User: How does a small protein grip a site where greasy strands lie among polar and charged loops? My target is a SpoVT-AbrB domain-containing protein from Eubacteriales, possibly just one domain of it, and the binder is a 65-residue helical minibinder.

Target: MKYLKIIGLPAIVSARHRIVIDKSIRKLYGIHETSEVYMQCNKNLLIITPVHHRNPSRELKELSIGRFNLPVEWARSNHIQIGDCVYLVATTEGIIICPKGTEFLCIKGERSY

Starting binder: SFVRRVLRRALREAVEQAKEEVPHPSRRFNRVLRRGERILRRGEGSEDQMPALVLQLLAFIRASQ

Predicted structure:
């Protein structure tokens, strides 16, 4: 691929606050159904990156059948309930998980979804 | 910081892709695009604004398909 095109996909939050990381997104980073990934929580965002080299200062999370468990405290603070939508933005640096409504911070009365 | 670097990269990618893929820019699109470009050029803007702009630009790209 000549360069990575940025991809944004919605994901529905299921039981135990799990989301499916779409297979097309997983392929971009070489992530398998049971891979470990790094996770970093920042206020209203989660950032998921592939593990190329172990780094003990970073938090690892395991995928199960391509599913990622959202941290409970992060989900609660962002008012995320089962059945809600989050957005997965695949970039060159990694996957950004954004709560629903993030896109409306700058657009009054309109929705992209 | 790492978070800021990831967000700036995402914004740059979204801006570049939107410029290539949105054939009939509306006034709203141009407003969003210019704000994104200003953040990237001047380094101003908070980390809170970048994710919203990225999602808005991706929505314009998606609508143009």

Advisor: It has to cover nonpolar surface while giving buried polar groups partners to replace water. Here the binder mainly presents its first and third helices. All the structures and outcomes that follow are computed, not measured.

User: The binder's Glu13 rests against the target's Ile6, Thr91 and Thr92, hydrogen-bonding to Thr92 and its backbone. Does Glu13→Phe leave binding unchanged?

Advisor: No, predicted binding drops sharply, and no reliable bound arrangement emerges. Phenylalanine cannot make those hydrogen bonds, which probably anchor the first helix.

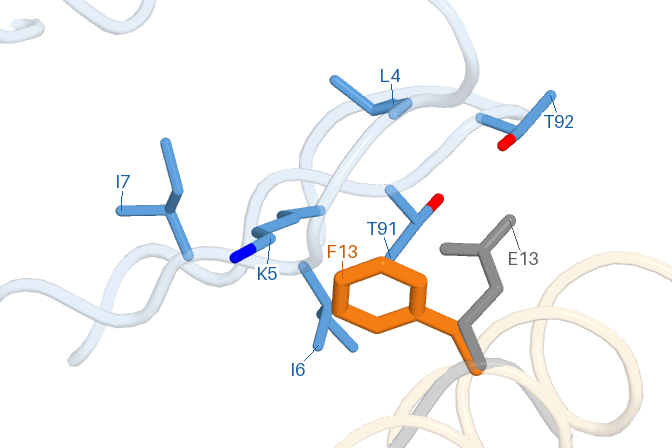
Glu13→Phe overlaid on the earlier pose near target Ile6, Thr91 and Thr92, with the old side chain gray, the new one orange and target residues blue. Only one of the repeated predictions is pictured each time, with dashes for its possible hydrogen bonds; the description keeps to bonds found in a majority of the models.

User: Binder Val3 touches target Gln40 and Asn42; Val6 touches Ile47, Glu93 and Ile96; Arg9 touches Thr92 and Glu93. Val3→Leu, Val6→Tyr and Arg9→Gln together: keep or toss?

Advisor: Toss; modelled binding is far worse, with no dependable placement. Tyrosine may crowd the space valine filled, but the three effects cannot be separated.

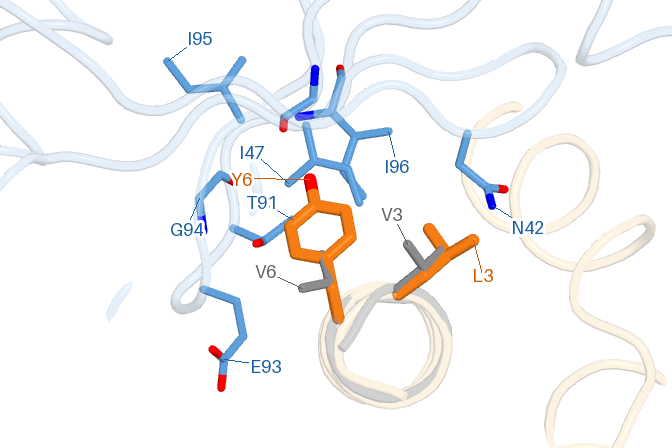
Val6→Tyr and Val3→Leu overlaid on the earlier pose near target Asn42, Ile47 and Ile96.

User: Binder Arg5 only grazes target Glu93. How does Arg5→Phe compare with the running best in affinity?

Advisor: It is predicted to fall far short, without a credible docked structure. So faint a contact does not explain the loss, though an exposed aromatic ring may suit this polar edge poorly.

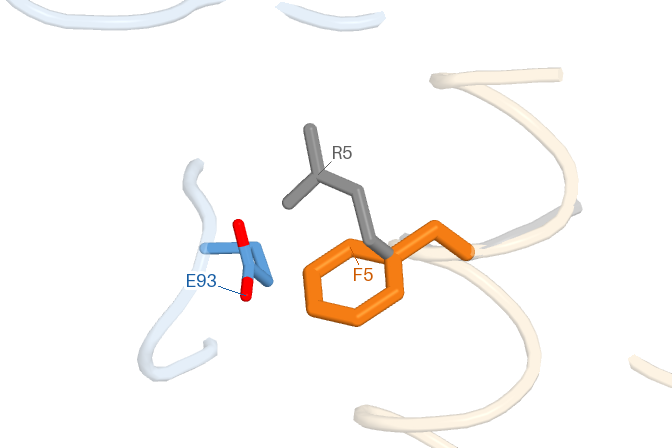
Arg5→Phe overlaid on the earlier pose beside target Glu93.

User: Binder Gln17 lies against target Lys5 and Ile6 and hydrogen-bonds to the Ile6 backbone. Is Gln17→His a poorer binder?

Advisor: No, it is predicted to be about equivalent, and glutamine stays. Histidine touches both residues without the hydrogen bond, while binder Arg9 loses contact with target Thr92. That bond appears dispensable if the packing survives.

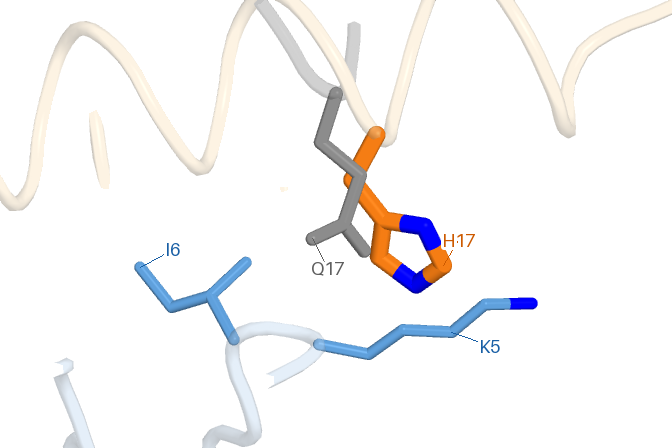
Gln17→His beside target Lys5 and Ile6.

User: Binder Phe2 sits on target Ile47 and Thr49, Gln17 on Lys5 and Ile6, and Pro51 on Leu45. Would adopting Phe2→Gln, Gln17→Met and Pro51→Ile improve our binder?

Advisor: No, the prediction is a major setback, with no trustworthy complex. Stripping the aromatic cover from Ile47 could be costly, but no replacement is isolated here.

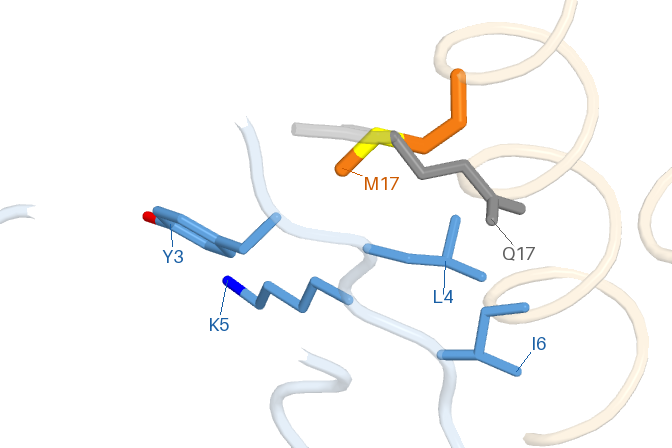
Gln17→Met near target Lys5 and Ile6.

User: Binder Arg62 brushes target Gly8. Tell me plainly whether Arg62→Lys helps or harms binding.

Advisor: Neither, in the model, so arginine remains. Lysine makes no lasting target contact, while binder Pro51 picks up target Thr102. Exchanging positive side chains at the rim probably disturbs little.

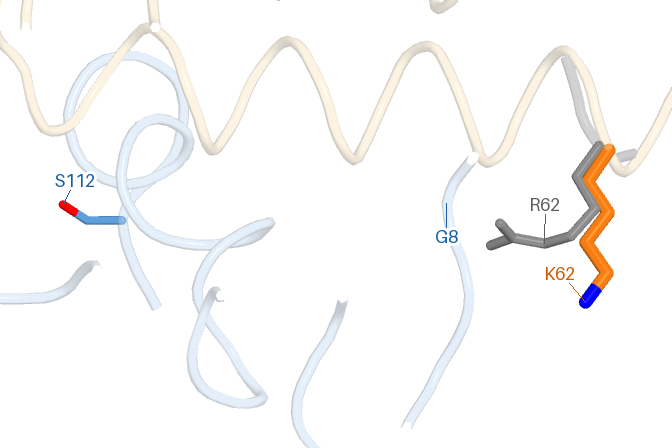
Arg62→Lys near target Gly8 and Ser112.

User: Binder Arg9 leans on target Thr92 and Glu93. Does Arg9→Thr leave binding unchanged?

Advisor: No, predicted binding goes up, and this candidate becomes the running best. Threonine keeps only the Glu93 contact. The contacts offer no clear reason, although a short side chain may cost less to immobilize than arginine.

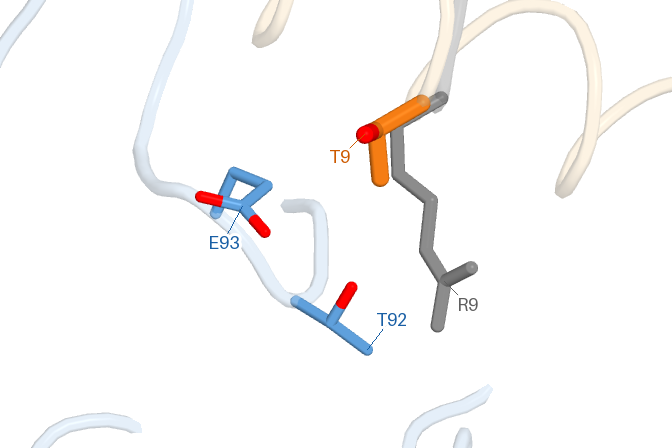
Arg9→Thr beside target Thr92 and Glu93.

User: Binder Glu13 hydrogen-bonds to target Thr92, Ala14 skims Ile6, and Ala63 has no stable partner. Glu13→Lys, Ala14→Thr and Ala63→Val: keep or toss?

Advisor: Toss; expected binding is much weaker, and the binder's position is unresolved. Lysine cannot accept hydrogen bonds as glutamate does, a plausible cause, though the other replacements may contribute.

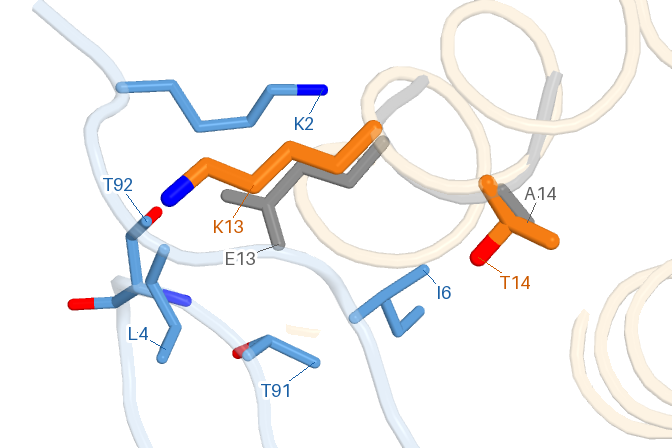
Glu13→Lys and Ala14→Thr overlaid on the earlier pose near target Ile6, Thr91 and Thr92.

User: Binder Ala10 touches target Thr91. How does Ala10→Leu compare with the running best?

Advisor: It falls far short in predicted affinity and finds no convincing fit. The helix probably runs too close to the target here to accommodate leucine.

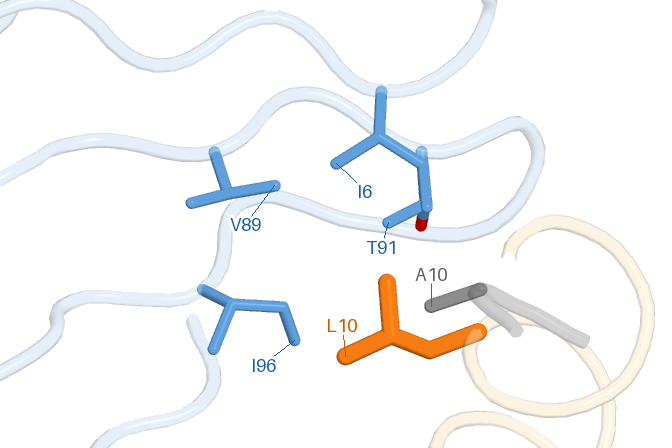
Ala10→Leu among target Ile6, Val89, Thr91 and Ile96.

User: Binder Val54 lightly touches target Ile6 and Val89. Is Val54→Thr a poorer binder?

Advisor: Yes, much poorer by prediction, with no reliable pose. Threonine has nearly valine's shape, so its hydroxyl is the likely problem, whether against these greasy neighbours or within the binder's own core.

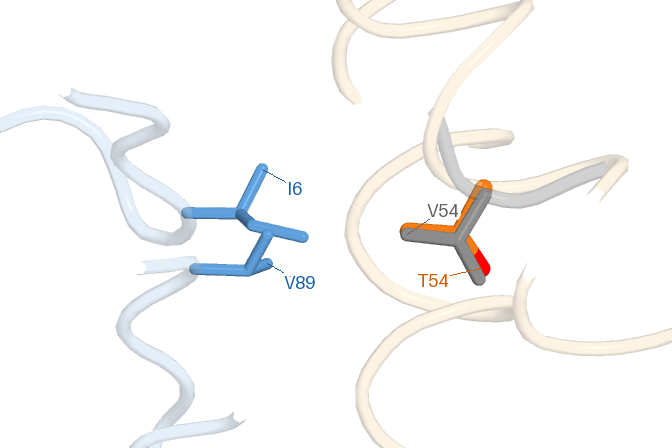
Val54→Thr beside target Ile6 and Val89.

User: Back to binder Glu13, with its packing on target Ile6 and Thr91 and its bonds to Thr92. Would Glu13→Gly be an improvement?

Advisor: No, a large computed setback, leaving the complex uncertain. Glycine gives up those interactions and tends to loosen helices. Since bulky and tiny replacements both fare badly, glutamate's polar chemistry probably matters.

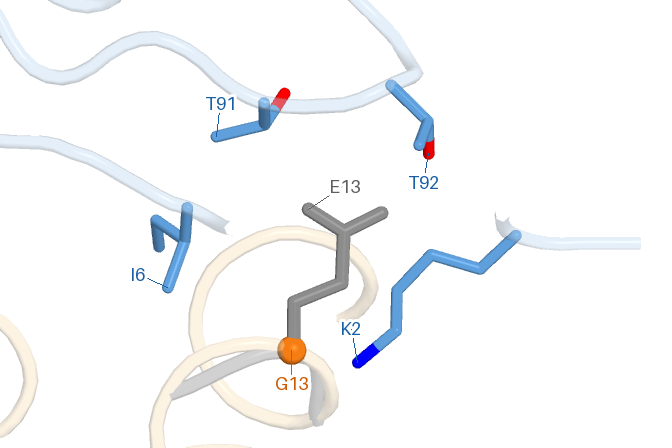
Glu13→Gly overlaid on the earlier pose near target Ile6, Thr91 and Thr92.

User: Binder Arg28, in the second helix, initially paired with target Glu110 but has no consistent contact in the running best. Does Arg28→Lys help or harm?

Advisor: It harms predicted binding severely, and no dependable pose remains. The charge is preserved, and the contacts do not account for this result.

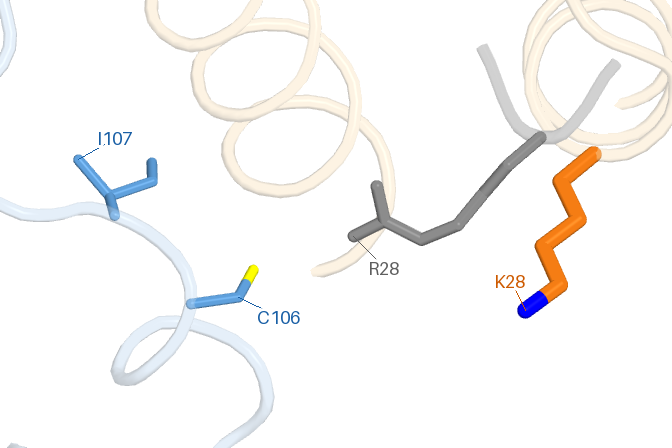
Arg28→Lys with target Cys106 and Ile107.

User: Binder Pro51, in the third helix, rests on target Leu45. Does Pro51→Leu leave binding unchanged?

Advisor: No, modelled binding rises, making this the running best. Leucine keeps Leu45 and reaches Cys98, while binder Val3 gains target Ile47. It probably fills the nonpolar patch more fully, and its backbone NH may steady the helix.

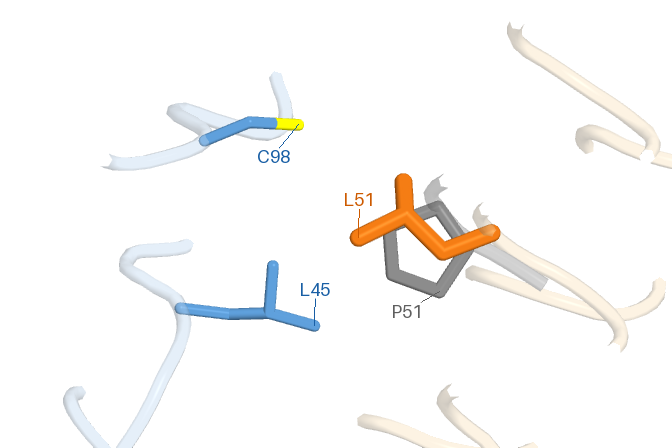
Pro51→Leu beside target Leu45 and Cys98.

User: Binder Leu55 nestles against target Tyr87 and Phe104. Leu55→Pro: keep or toss?

Advisor: Toss; predicted binding is far worse. Proline keeps Tyr87 but trades Phe104 for Leu105. Binder Val54 gains target Val89, and binder Phe2 loses target Thr49. A proline in mid-helix likely distorts the backbone while covering less aromatic surface.

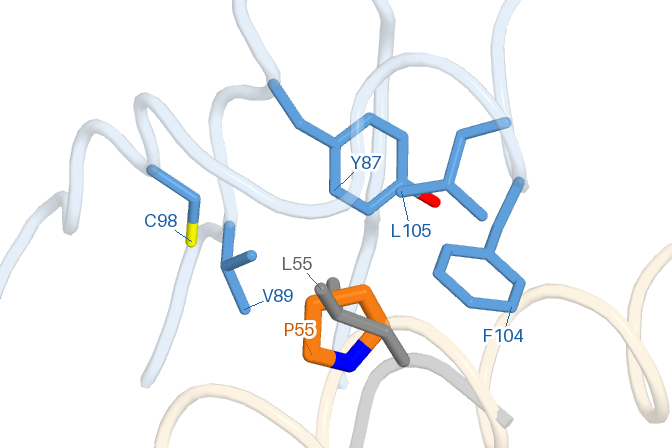
Leu55→Pro near target Tyr87, Phe104 and Leu105.

User: Binder Leu7 contacts target Leu45, Glu13 bonds to Thr92, and Arg28 has no regular partner. How does a candidate with Leu7→Ala, Glu13→Leu and Arg28→Tyr compare?

Advisor: Its expected affinity falls far short. Ala7 hardly reaches Leu45, Tyr28 meets target Tyr113, and binder Asp48 gains target Asn44. Leu13 preserves glutamate's packing but neither hydrogen bond. That fits the idea that those bonds matter, without isolating them.

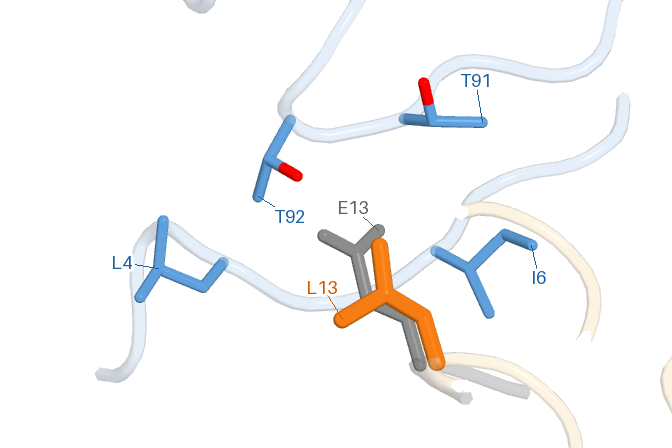
Glu13→Leu near target Ile6, Thr91 and Thr92.

User: In the running best, binder Arg5 forms a salt bridge with target Glu93 but lies near the like-charged Arg58. Leu7 touches target Leu45, and Met50 has no steady contact. Is the candidate with Arg5→Ala, Leu7→Val and Met50→Leu a poorer binder?

Advisor: No, it is predicted to bind better and becomes the running best. Ala5 and Leu50 make no persistent target contacts, Val7 grazes Leu45 and Ile96, and binder Glu47 now packs against Leu45. Relief of repulsion may outweigh the lost salt bridge, but phenylalanine also removed that charge and fared badly, so small size may matter too. The credit belongs to the trio.

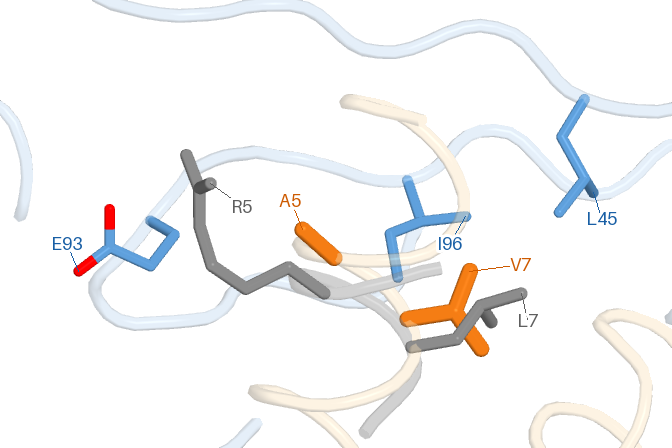
Leu7→Val and Arg5→Ala near target Leu45, Glu93 and Ile96.

User: Binder Asp48 just reaches target Asn44. Would switching to Asp48→Tyr improve things?

Advisor: No, it is a predicted setback. Tyrosine hydrogen-bonds to target Glu103 and binder Ala10 gains target Thr91, but binder Glu47 loses target Leu45. An exposed hydrogen bond competes with water and may not repay the lost packing.

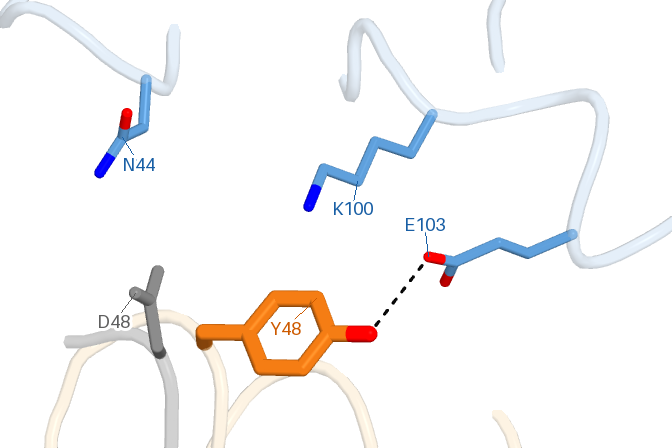
Asp48→Tyr near target Asn44, Lys100 and Glu103.

User: Binder Ala10 now skims target Ile6, Thr91 and Ile96, Ala14 sits on Ile6, and Asp48 brushes Asn44. Do Ala10→Gln, Ala14→Arg and Asp48→Ser help or harm?

Advisor: They harm computed binding greatly, yielding no credible complex. Long polar side chains in place of two close-set alanines may hold the helix off the target, though individual blame is uncertain.

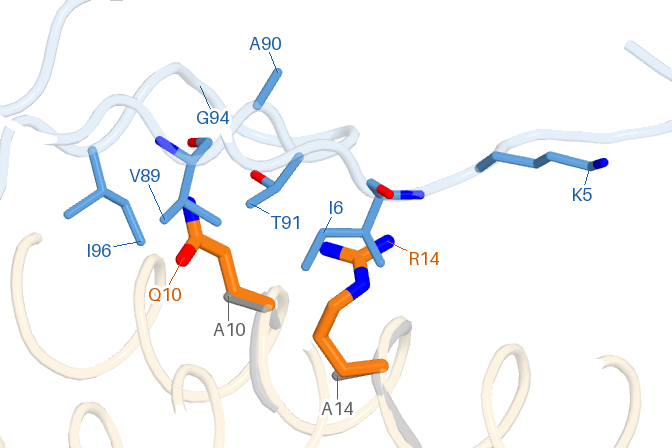
Ala10→Gln and Ala14→Arg overlaid on the earlier pose near target Ile6, Thr91 and Ile96.

User: Which design comes out best overall?

Advisor: The one carrying Arg5→Ala, Leu7→Val, Arg9→Thr, Met50→Leu and Pro51→Leu. It is predicted to bind far better than the start, with a confidently modelled interface.

Final binder: SFVRAVVRTALREAVEQAKEEVPHPSRRFNRVLRRGERILRRGEGSEDQLLALVLQLLAFIRASQ

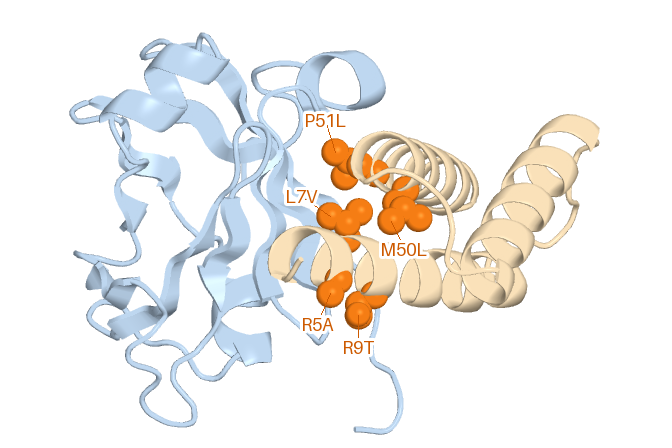
The final complex, with the target pale blue, the binder pale orange and side chains that differ from the start as orange spheres.

User: What does this target want from a binder?

Advisor: The predictions favor nonpolar packing from two helices around a polar anchor. On the first helix, binder Phe2, Val3 and Val6 cover target Ile47 and its neighbours, and Glu13 hydrogen-bonds to target Thr92. Alanines at binder positions 10 and 14 appear to allow a close approach, and threonine is preferred to arginine at 9. Binder position 17 accepts glutamine or histidine, while Glu21 pairs with target Lys5.

On the third helix, they favor leucine at 51 against target Leu45 and Cys98, leucine at 55 against Tyr87 and Phe104, and nonpolar valine at 54. Binder Leu58 covers target Ile6 and Val89, and Glu47 hydrogen-bonds to target Asn42, though neither was varied.

On the binder, the predictions argue against losing Glu13, adding bulk at 10, placing aromatic rings at 5 or 48, or introducing a hydroxyl at 54 or proline at 55. They also favor keeping Arg28, for reasons the contacts leave open.